# Editing a minibinder against a Micromonosporaceae cysteine dioxygenase

The target was a cysteine dioxygenase from Micromonosporaceae.

Target sequence: MKTATATVLTALSAYYAASAPAPRFSRRSRTARRIAVAEDHEAWLMAWLPGQSTELHDHGGERTPSEAGFTVLDGELREYTVVPGYFPSLEQRRLTSGDSSAVSPRTVHAVRNASDRPAVSVHVYAPRLELMRSYLFDETGLSLGAIRKAGSDW

Starting binder sequence: RIRLRRSELLDAIWFLLSNTRFSSSSSGKSFTFAFRLTDDDGDSYVVVARISSSSISFFYYDSDGNRRPLSSDDLDLDDDLDFDLNGFRRRVR

All structures and binding outcomes here were predicted by computer, and none was measured.

## Step 1: E to R at position 8 and F to W at position 31

Predicted binding was essentially unchanged, and the starting binder remained the working design. In the binder's first helix, R8 kept the packing and backbone hydrogen bond that E8 had made with target Q92, despite the reversed charge. In the first strand, W31 lay against target D138 and E139, as F31 had.

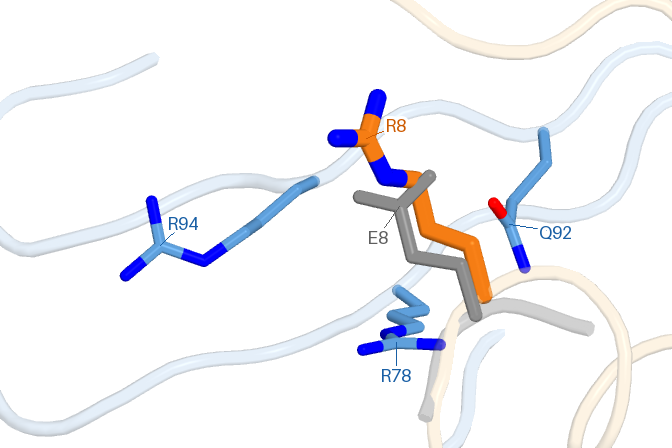
E to R at binder position 8 near target R78, Q92 and R94, with the old side chain gray, the new one orange and target residues blue. Each close-up shows one of several predicted models, with close polar atoms joined by dashes; the text follows the consensus of the predictions, so the two can differ.

## Step 2: D to F at position 11 and R to E at position 36

Predicted affinity fell sharply, and the variant could not be placed reliably on the target. Binder D11, in the helix, had formed a salt bridge with target R112 and a hydrogen bond with Y80, neither available to a phenyl ring. Binder R36, in the strand, had rested against target E91, where a glutamate might be repelled. Either edit could have been responsible.

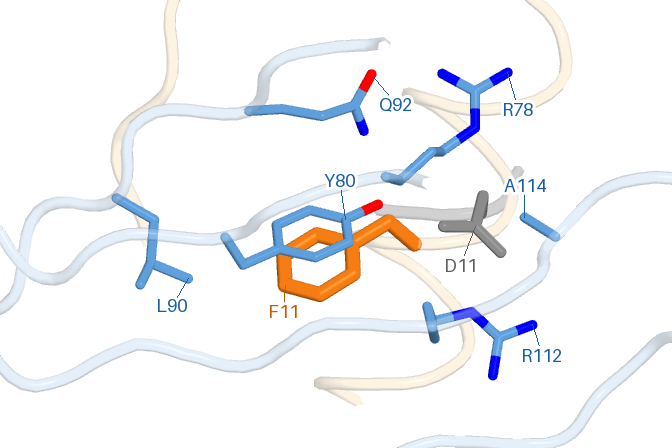
D to F at binder position 11, laid onto the earlier pose, with target R78, Y80 and R112.

## Step 3: N to I at position 19 and F to S at position 35

The modelled interface deteriorated greatly, leaving no dependable pose. Binder N19 had touched target L56 and made a backbone-to-backbone hydrogen bond with F137, which a branched isoleucine might distort. Binder F35 had covered target L90, a nonpolar contact that a small, polar serine would probably lose.

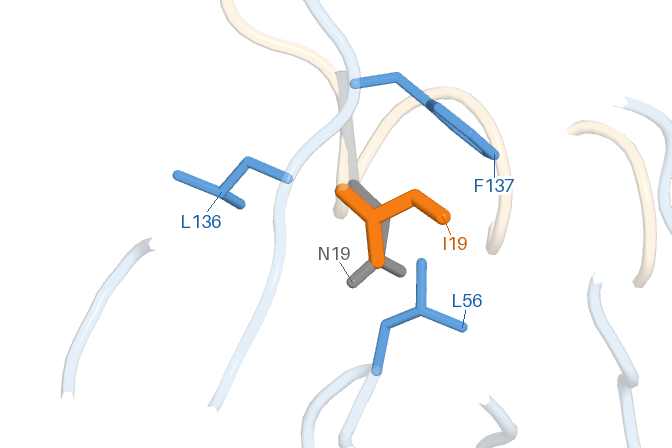
N to I at binder position 19, with target L56, L136 and F137.

## Step 4: A to R at position 12 and T to I at position 32

This pair underperformed by a wide margin in silico, and its placement was uncertain. Binder A12 had been close enough to target Y80 for a backbone hydrogen bond, so arginine may have crowded the helix. Binder T32 had leaned on target F87, seemingly a suitable neighbour for isoleucine, but the two effects were not separated.

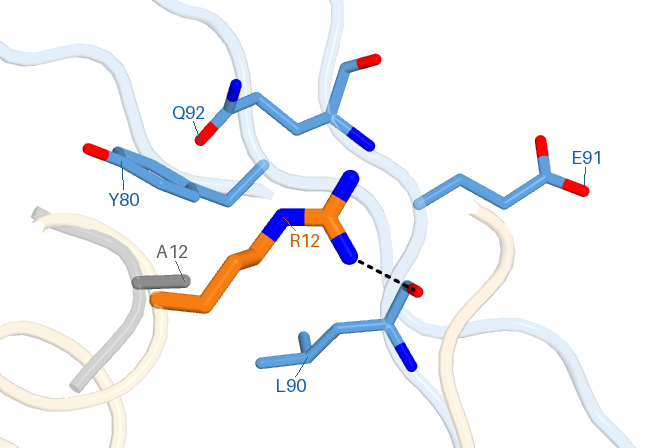
A to R at binder position 12, with target Y80, L90, E91 and Q92.

## Step 5: F to L at position 15 and R to K at position 21

Predicted binding was greatly reduced, with no credible complex. Binder F15 had reached from the helix into a hydrophobic patch of target L56, Y80, L90 and A110, which leucine might fill less well. Binder R21, in the following loop, had contacted target L136 and F137 and formed a salt bridge with D138. Lysine retained its charge, which made the lost ring the likelier cause.

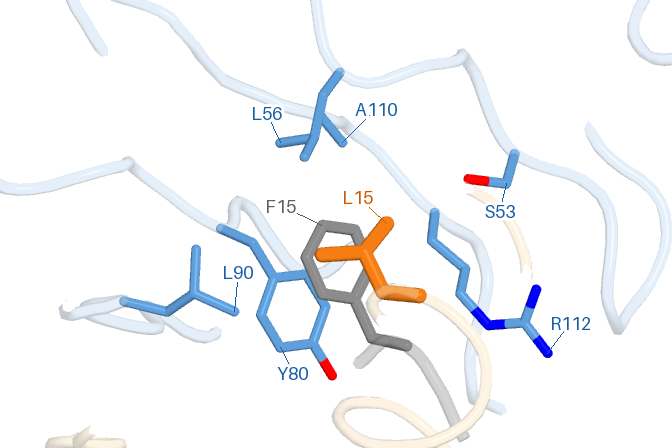
F to L at binder position 15, with target L56, Y80, L90 and A110.

## Step 6: V to Y at position 48

Predicted affinity held roughly level, and the edit was not kept. V48, in the binder's second strand, had no consistent target contact, whereas the longer tyrosine reached target F87. The salt bridge between binder R21 and target D138 disappeared, perhaps offsetting that gain.

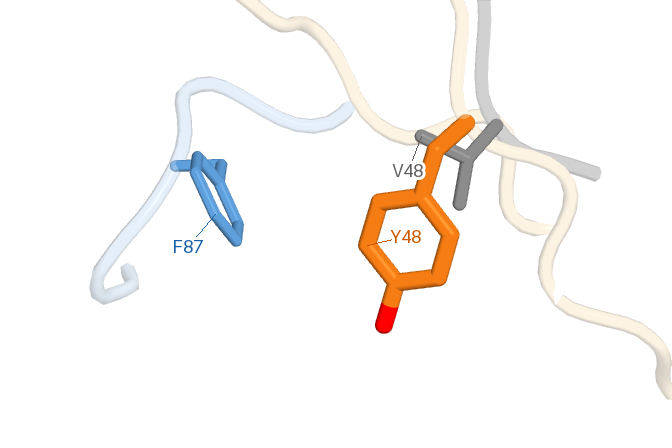
V to Y at binder position 48, with target F87.

## Step 7: R to D at position 5 and E to Y at position 8

The variant performed about as well in silico as the working design, which stayed in place. Binder R5, in a loop, had sat near the like-charged target R94, while D5 made no lasting contact. Binder Y8 exchanged contacts with target Q92 for packing against R78 and R94. Binder S26 reached target E139, but A12 lost its hydrogen bond to target Y80 and R21 its salt bridge to target D138, so gains and losses may have cancelled.

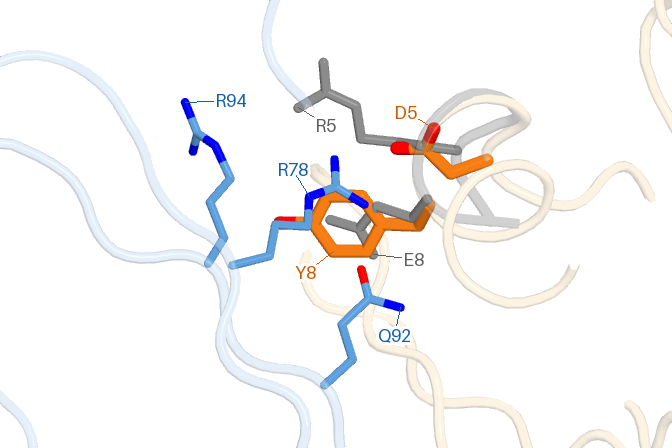
R to D at binder position 5 and E to Y at position 8, with target R78, Q92 and R94.

## Step 8: T to N at position 20 and F to S at position 35

A steep fall in predicted affinity followed, and no trustworthy pose emerged. Binder T20, just past the helix, had rested on target F137, where the amide of asparagine might fit poorly. Serine at position 35 had now featured in another large loss, casting suspicion on a polar group facing target L90.

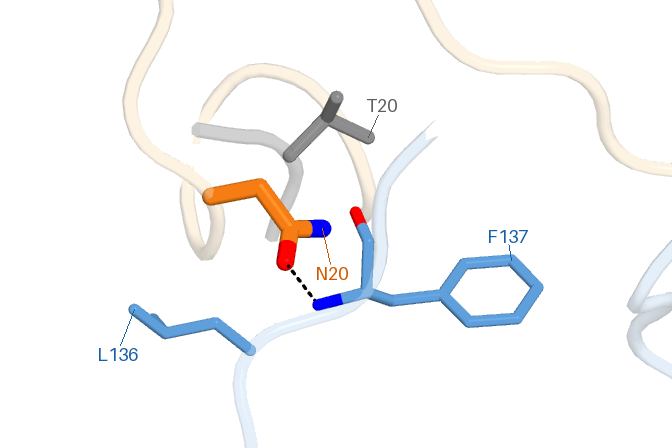
T to N at binder position 20, with target L136 and F137.

## Step 9: F to Y at position 15 and R to E at position 36

The modelled interface deteriorated severely, and the binder's position was unresolved. Tyrosine kept the ring of binder F15 but may have pushed a hydroxyl into the nonpolar patch around target L56 and L90. Glutamate at position 36 again risked repulsion from target E91 and could have explained the loss alone.

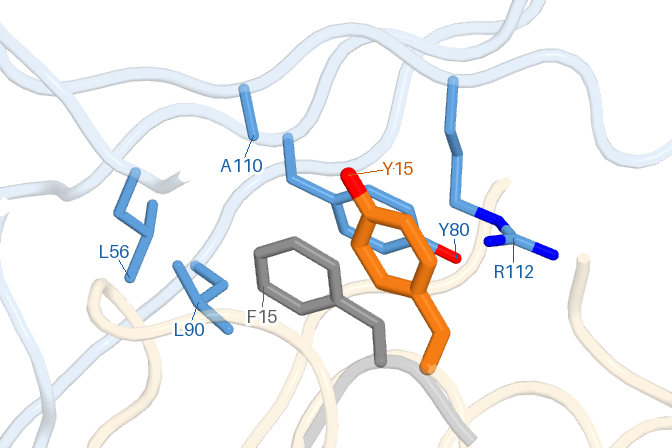
F to Y at binder position 15, laid onto the earlier pose, with target L56, Y80, L90 and A110.

## Step 10: T to R at position 20 and R to L at position 36

Predicted binding was much reduced, again without a reliable pose. Arginine may have been too long for the place binder T20 had held against target F137. Leucine at position 36 removed the positive charge beside target E91 without adding a negative one, so repulsion could not account for every loss involving this position.

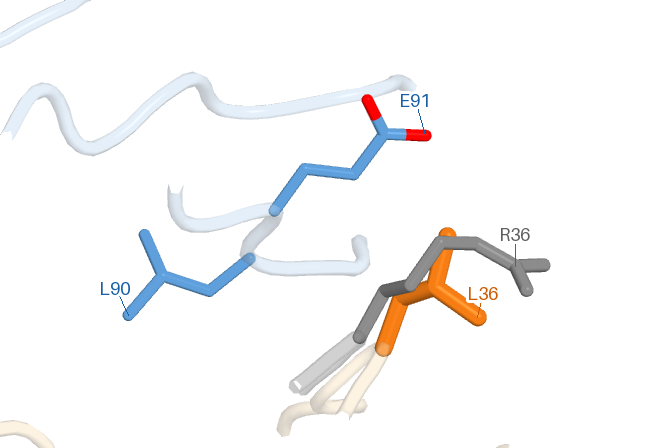
R to L at binder position 36, with target L90 and E91.

## Step 11: W to Y at position 14 and T to S at position 20

Predicted affinity rose, and this variant became the working design. Binder Y14 lay against target R112 as W14 had, preserving an aromatic ring beside a cation, and binder S20 still touched target F137. Binder F22 gained contact with target D138 as F31 lost it, and binder D11 drew away from target R78. The smaller side chains may have let the helix and loop settle, although the contacts offered no clear explanation and neither edit was tested alone.

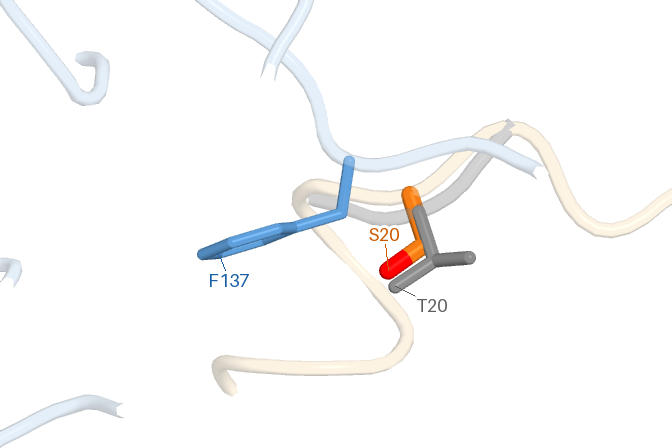
T to S at binder position 20, with target F137.

## Step 12: N to S at position 19 and F to R at position 35

The variant greatly underperformed the new working design in silico, with no convincing docking. Serine could in principle have kept the backbone bond between binder N19 and target F137. Arginine replaced the ring of binder F35 with a charged group beside the hydrophobic target L90, arguably the greater disruption.

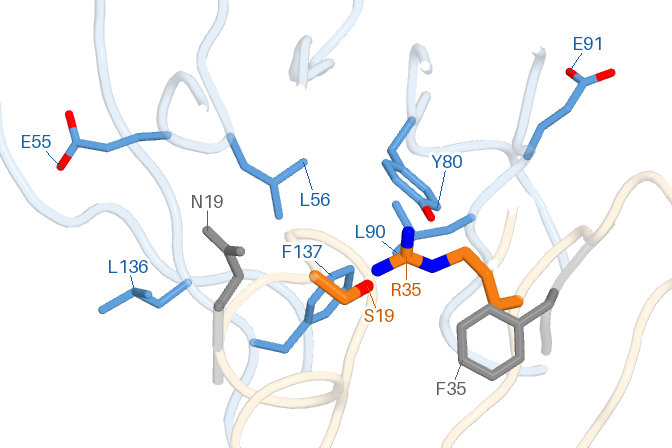
N to S at binder position 19 and F to R at position 35, laid onto the earlier pose, with target L56, L90 and F137.

## Step 13: N to K at position 19 and R to K at position 36

Predicted binding was reduced. Binder K19 kept the backbone bond to target F137 and added contact with L56. Binder R36 had paired with the backbone of target L90 and Q92 and touched E91, whereas K36 paired with P88 and L90 and touched F87 and S89. The binder strand had apparently slipped along the target's. In the helix, E8 and D11 lost backbone bonds to target Q92 and Y80, and F15 left target L90. Keeping the positive charge had not preserved the alignment.

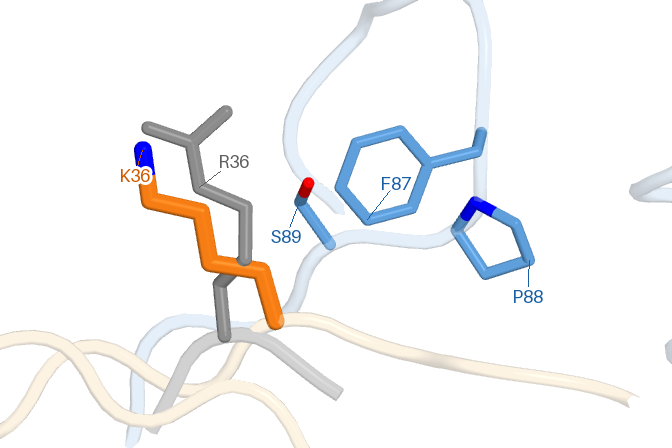
R to K at binder position 36, with the old binder laid onto the new pose, near target F87, P88 and S89.

## Step 14: E to Y at position 8 and F to I at position 15

Predicted affinity dropped heavily, and no pose was well supported. In the working design, binder E8 had formed a salt bridge with target R78, which tyrosine could not replace. Because Y8 had been tolerated in step 7, suspicion fell mainly on isoleucine, which lacked the broad ring that binder F15 laid across target L56, Y80, L90 and A110.

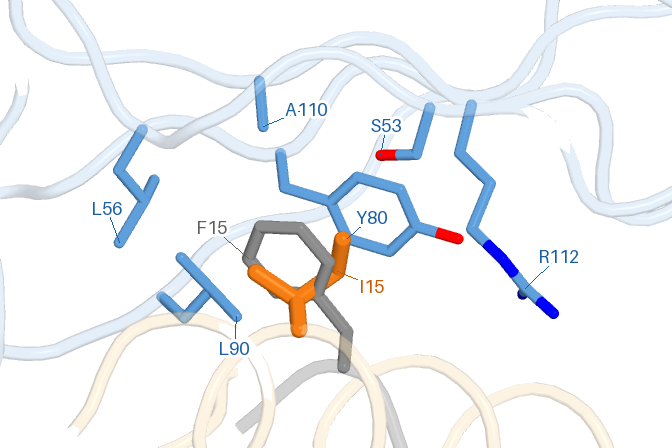
F to I at binder position 15, with target L56, Y80, L90 and A110.

## Step 15: V to Y at position 48

The modelled interface improved, and the edit joined the working design. Binder V48 had only grazed target F87, while tyrosine packed against it, ring to ring. Unlike in step 6, no contact was lost elsewhere, which may explain why the same edit helped in this background.

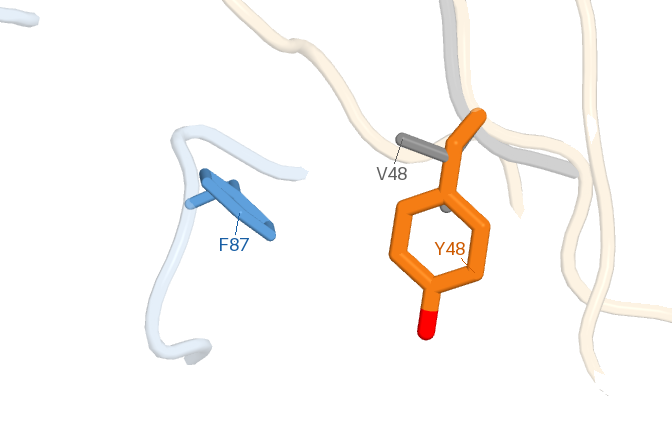
V to Y at binder position 48, with target F87.

## Step 16: E to D at position 8 and F to I at position 35

This pair outperformed the working design in silico and was carried forward. Binder E8 had most recently formed a salt bridge with target R94, while the shorter D8 bridged both R78 and R94 and kept the backbone bond to Q92. Binder R5 also came to rest against target R94. Binder I35 only brushed target L90, suggesting that this position needed nonpolar character more than a ring. The added salt bridge was a plausible but unisolated source of the gain.

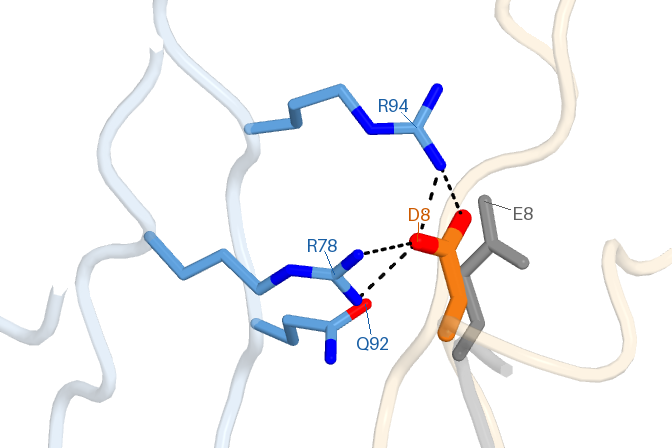
E to D at binder position 8, with target R78, Q92 and R94.

## Step 17: F to I at position 15 and R to E at position 91

Predicted binding was sharply reduced. Binder I15 still touched target L56, Y80 and L90, but contacted R112 in place of A110. Binder D11 lost its backbone bond to target Y80 and its packing on R112, and binder R5 left target R94, although N19 gained a hydrogen bond to target L56. Position 91, in a binder loop, made no persistent contact with either residue, so the smaller side chain at position 15 had probably unseated the helix.

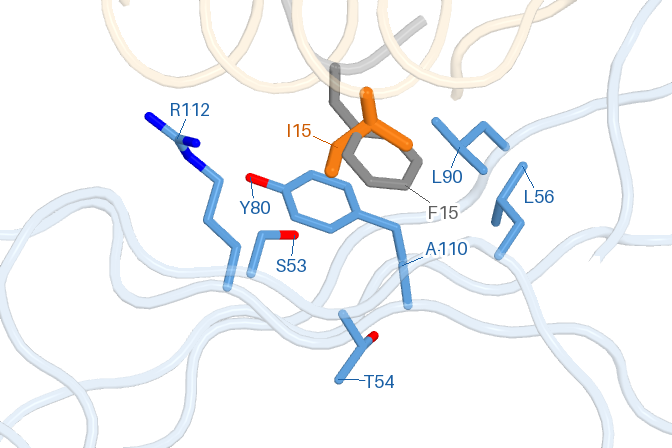
F to I at binder position 15, with target L56, Y80, L90, A110 and R112.

## Step 18: D to N at position 11 and L to A at position 16

Predicted affinity fell a long way. The neutral binder N11 still touched target R78 and A114, but lacked the aspartate's salt bridge to R112 and hydrogen bonds to Y80. Binder L16 had packed against target F137, which alanine scarcely reached. Binder A12 also lost its hold on target Y80, and R36 on target V83. Both the missing charge and the missing hydrophobic bulk may have contributed.

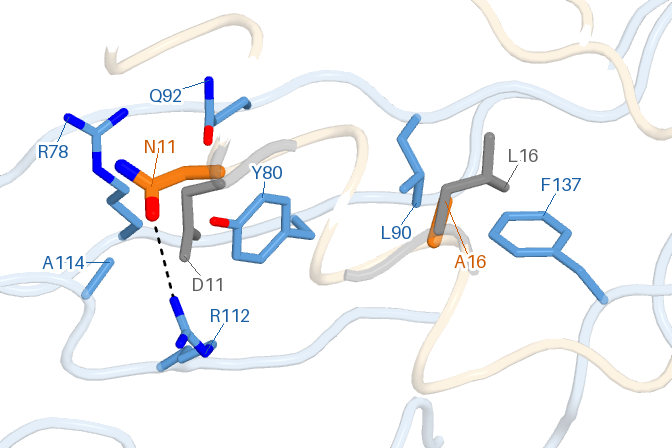
D to N at binder position 11 and L to A at position 16, with target Y80, R112 and F137.

## The final design

The best design came from step 16 and carried five edits: E to D at position 8, W to Y at 14, T to S at 20, F to I at 35 and V to Y at 48. It far outperformed the starting binder in silico, and its interface was predicted with confidence.

Final binder sequence: RIRLRRSDLLDAIYFLLSNSRFSSSSSGKSFTFAIRLTDDDGDSYVVYARISSSSISFFYYDSDGNRRPLSSDDLDLDDDLDFDLNGFRRRVR

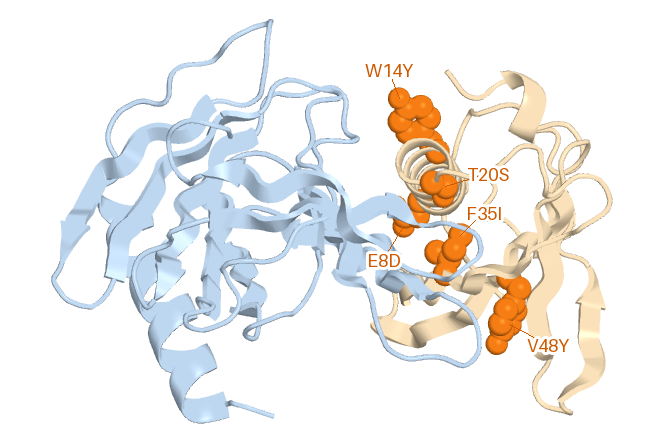
The final complex, with the target pale blue, the binder pale orange and side chains that differ from the start as orange spheres.

## What the predictions favored

The predictions favored a helix with phenylalanine at binder position 15, filling the patch of target L56, Y80, L90 and A110. Aspartates at binder positions 8 and 11 complemented target R78, R94 and R112, with position 8 the more tolerant. The helix also offered a small alanine at 12 to target Y80, a tyrosine at 14 to target R112 and a leucine at 16 to target F137. Binder N19 and R21 held the backbone of target F137, with a small, hydroxyl-bearing residue between them.

Alongside the helix, the favored binder paired its first strand, through A34 and R36, with the backbone of target P88, L90 and Q92. It kept a hydrophobic residue at 35, arginine at 36 near target E91, and a tyrosine at 48 reaching target F87.

The changes to avoid, on these predictions, were replacing binder F15, N19 or R36, removing the charge at 11, enlarging 12 or 20, shrinking 16, and making 35 polar or charged. All of these were tested in pairs, so the warnings were best supported where losses recurred with different partners, as at positions 15, 35 and 36.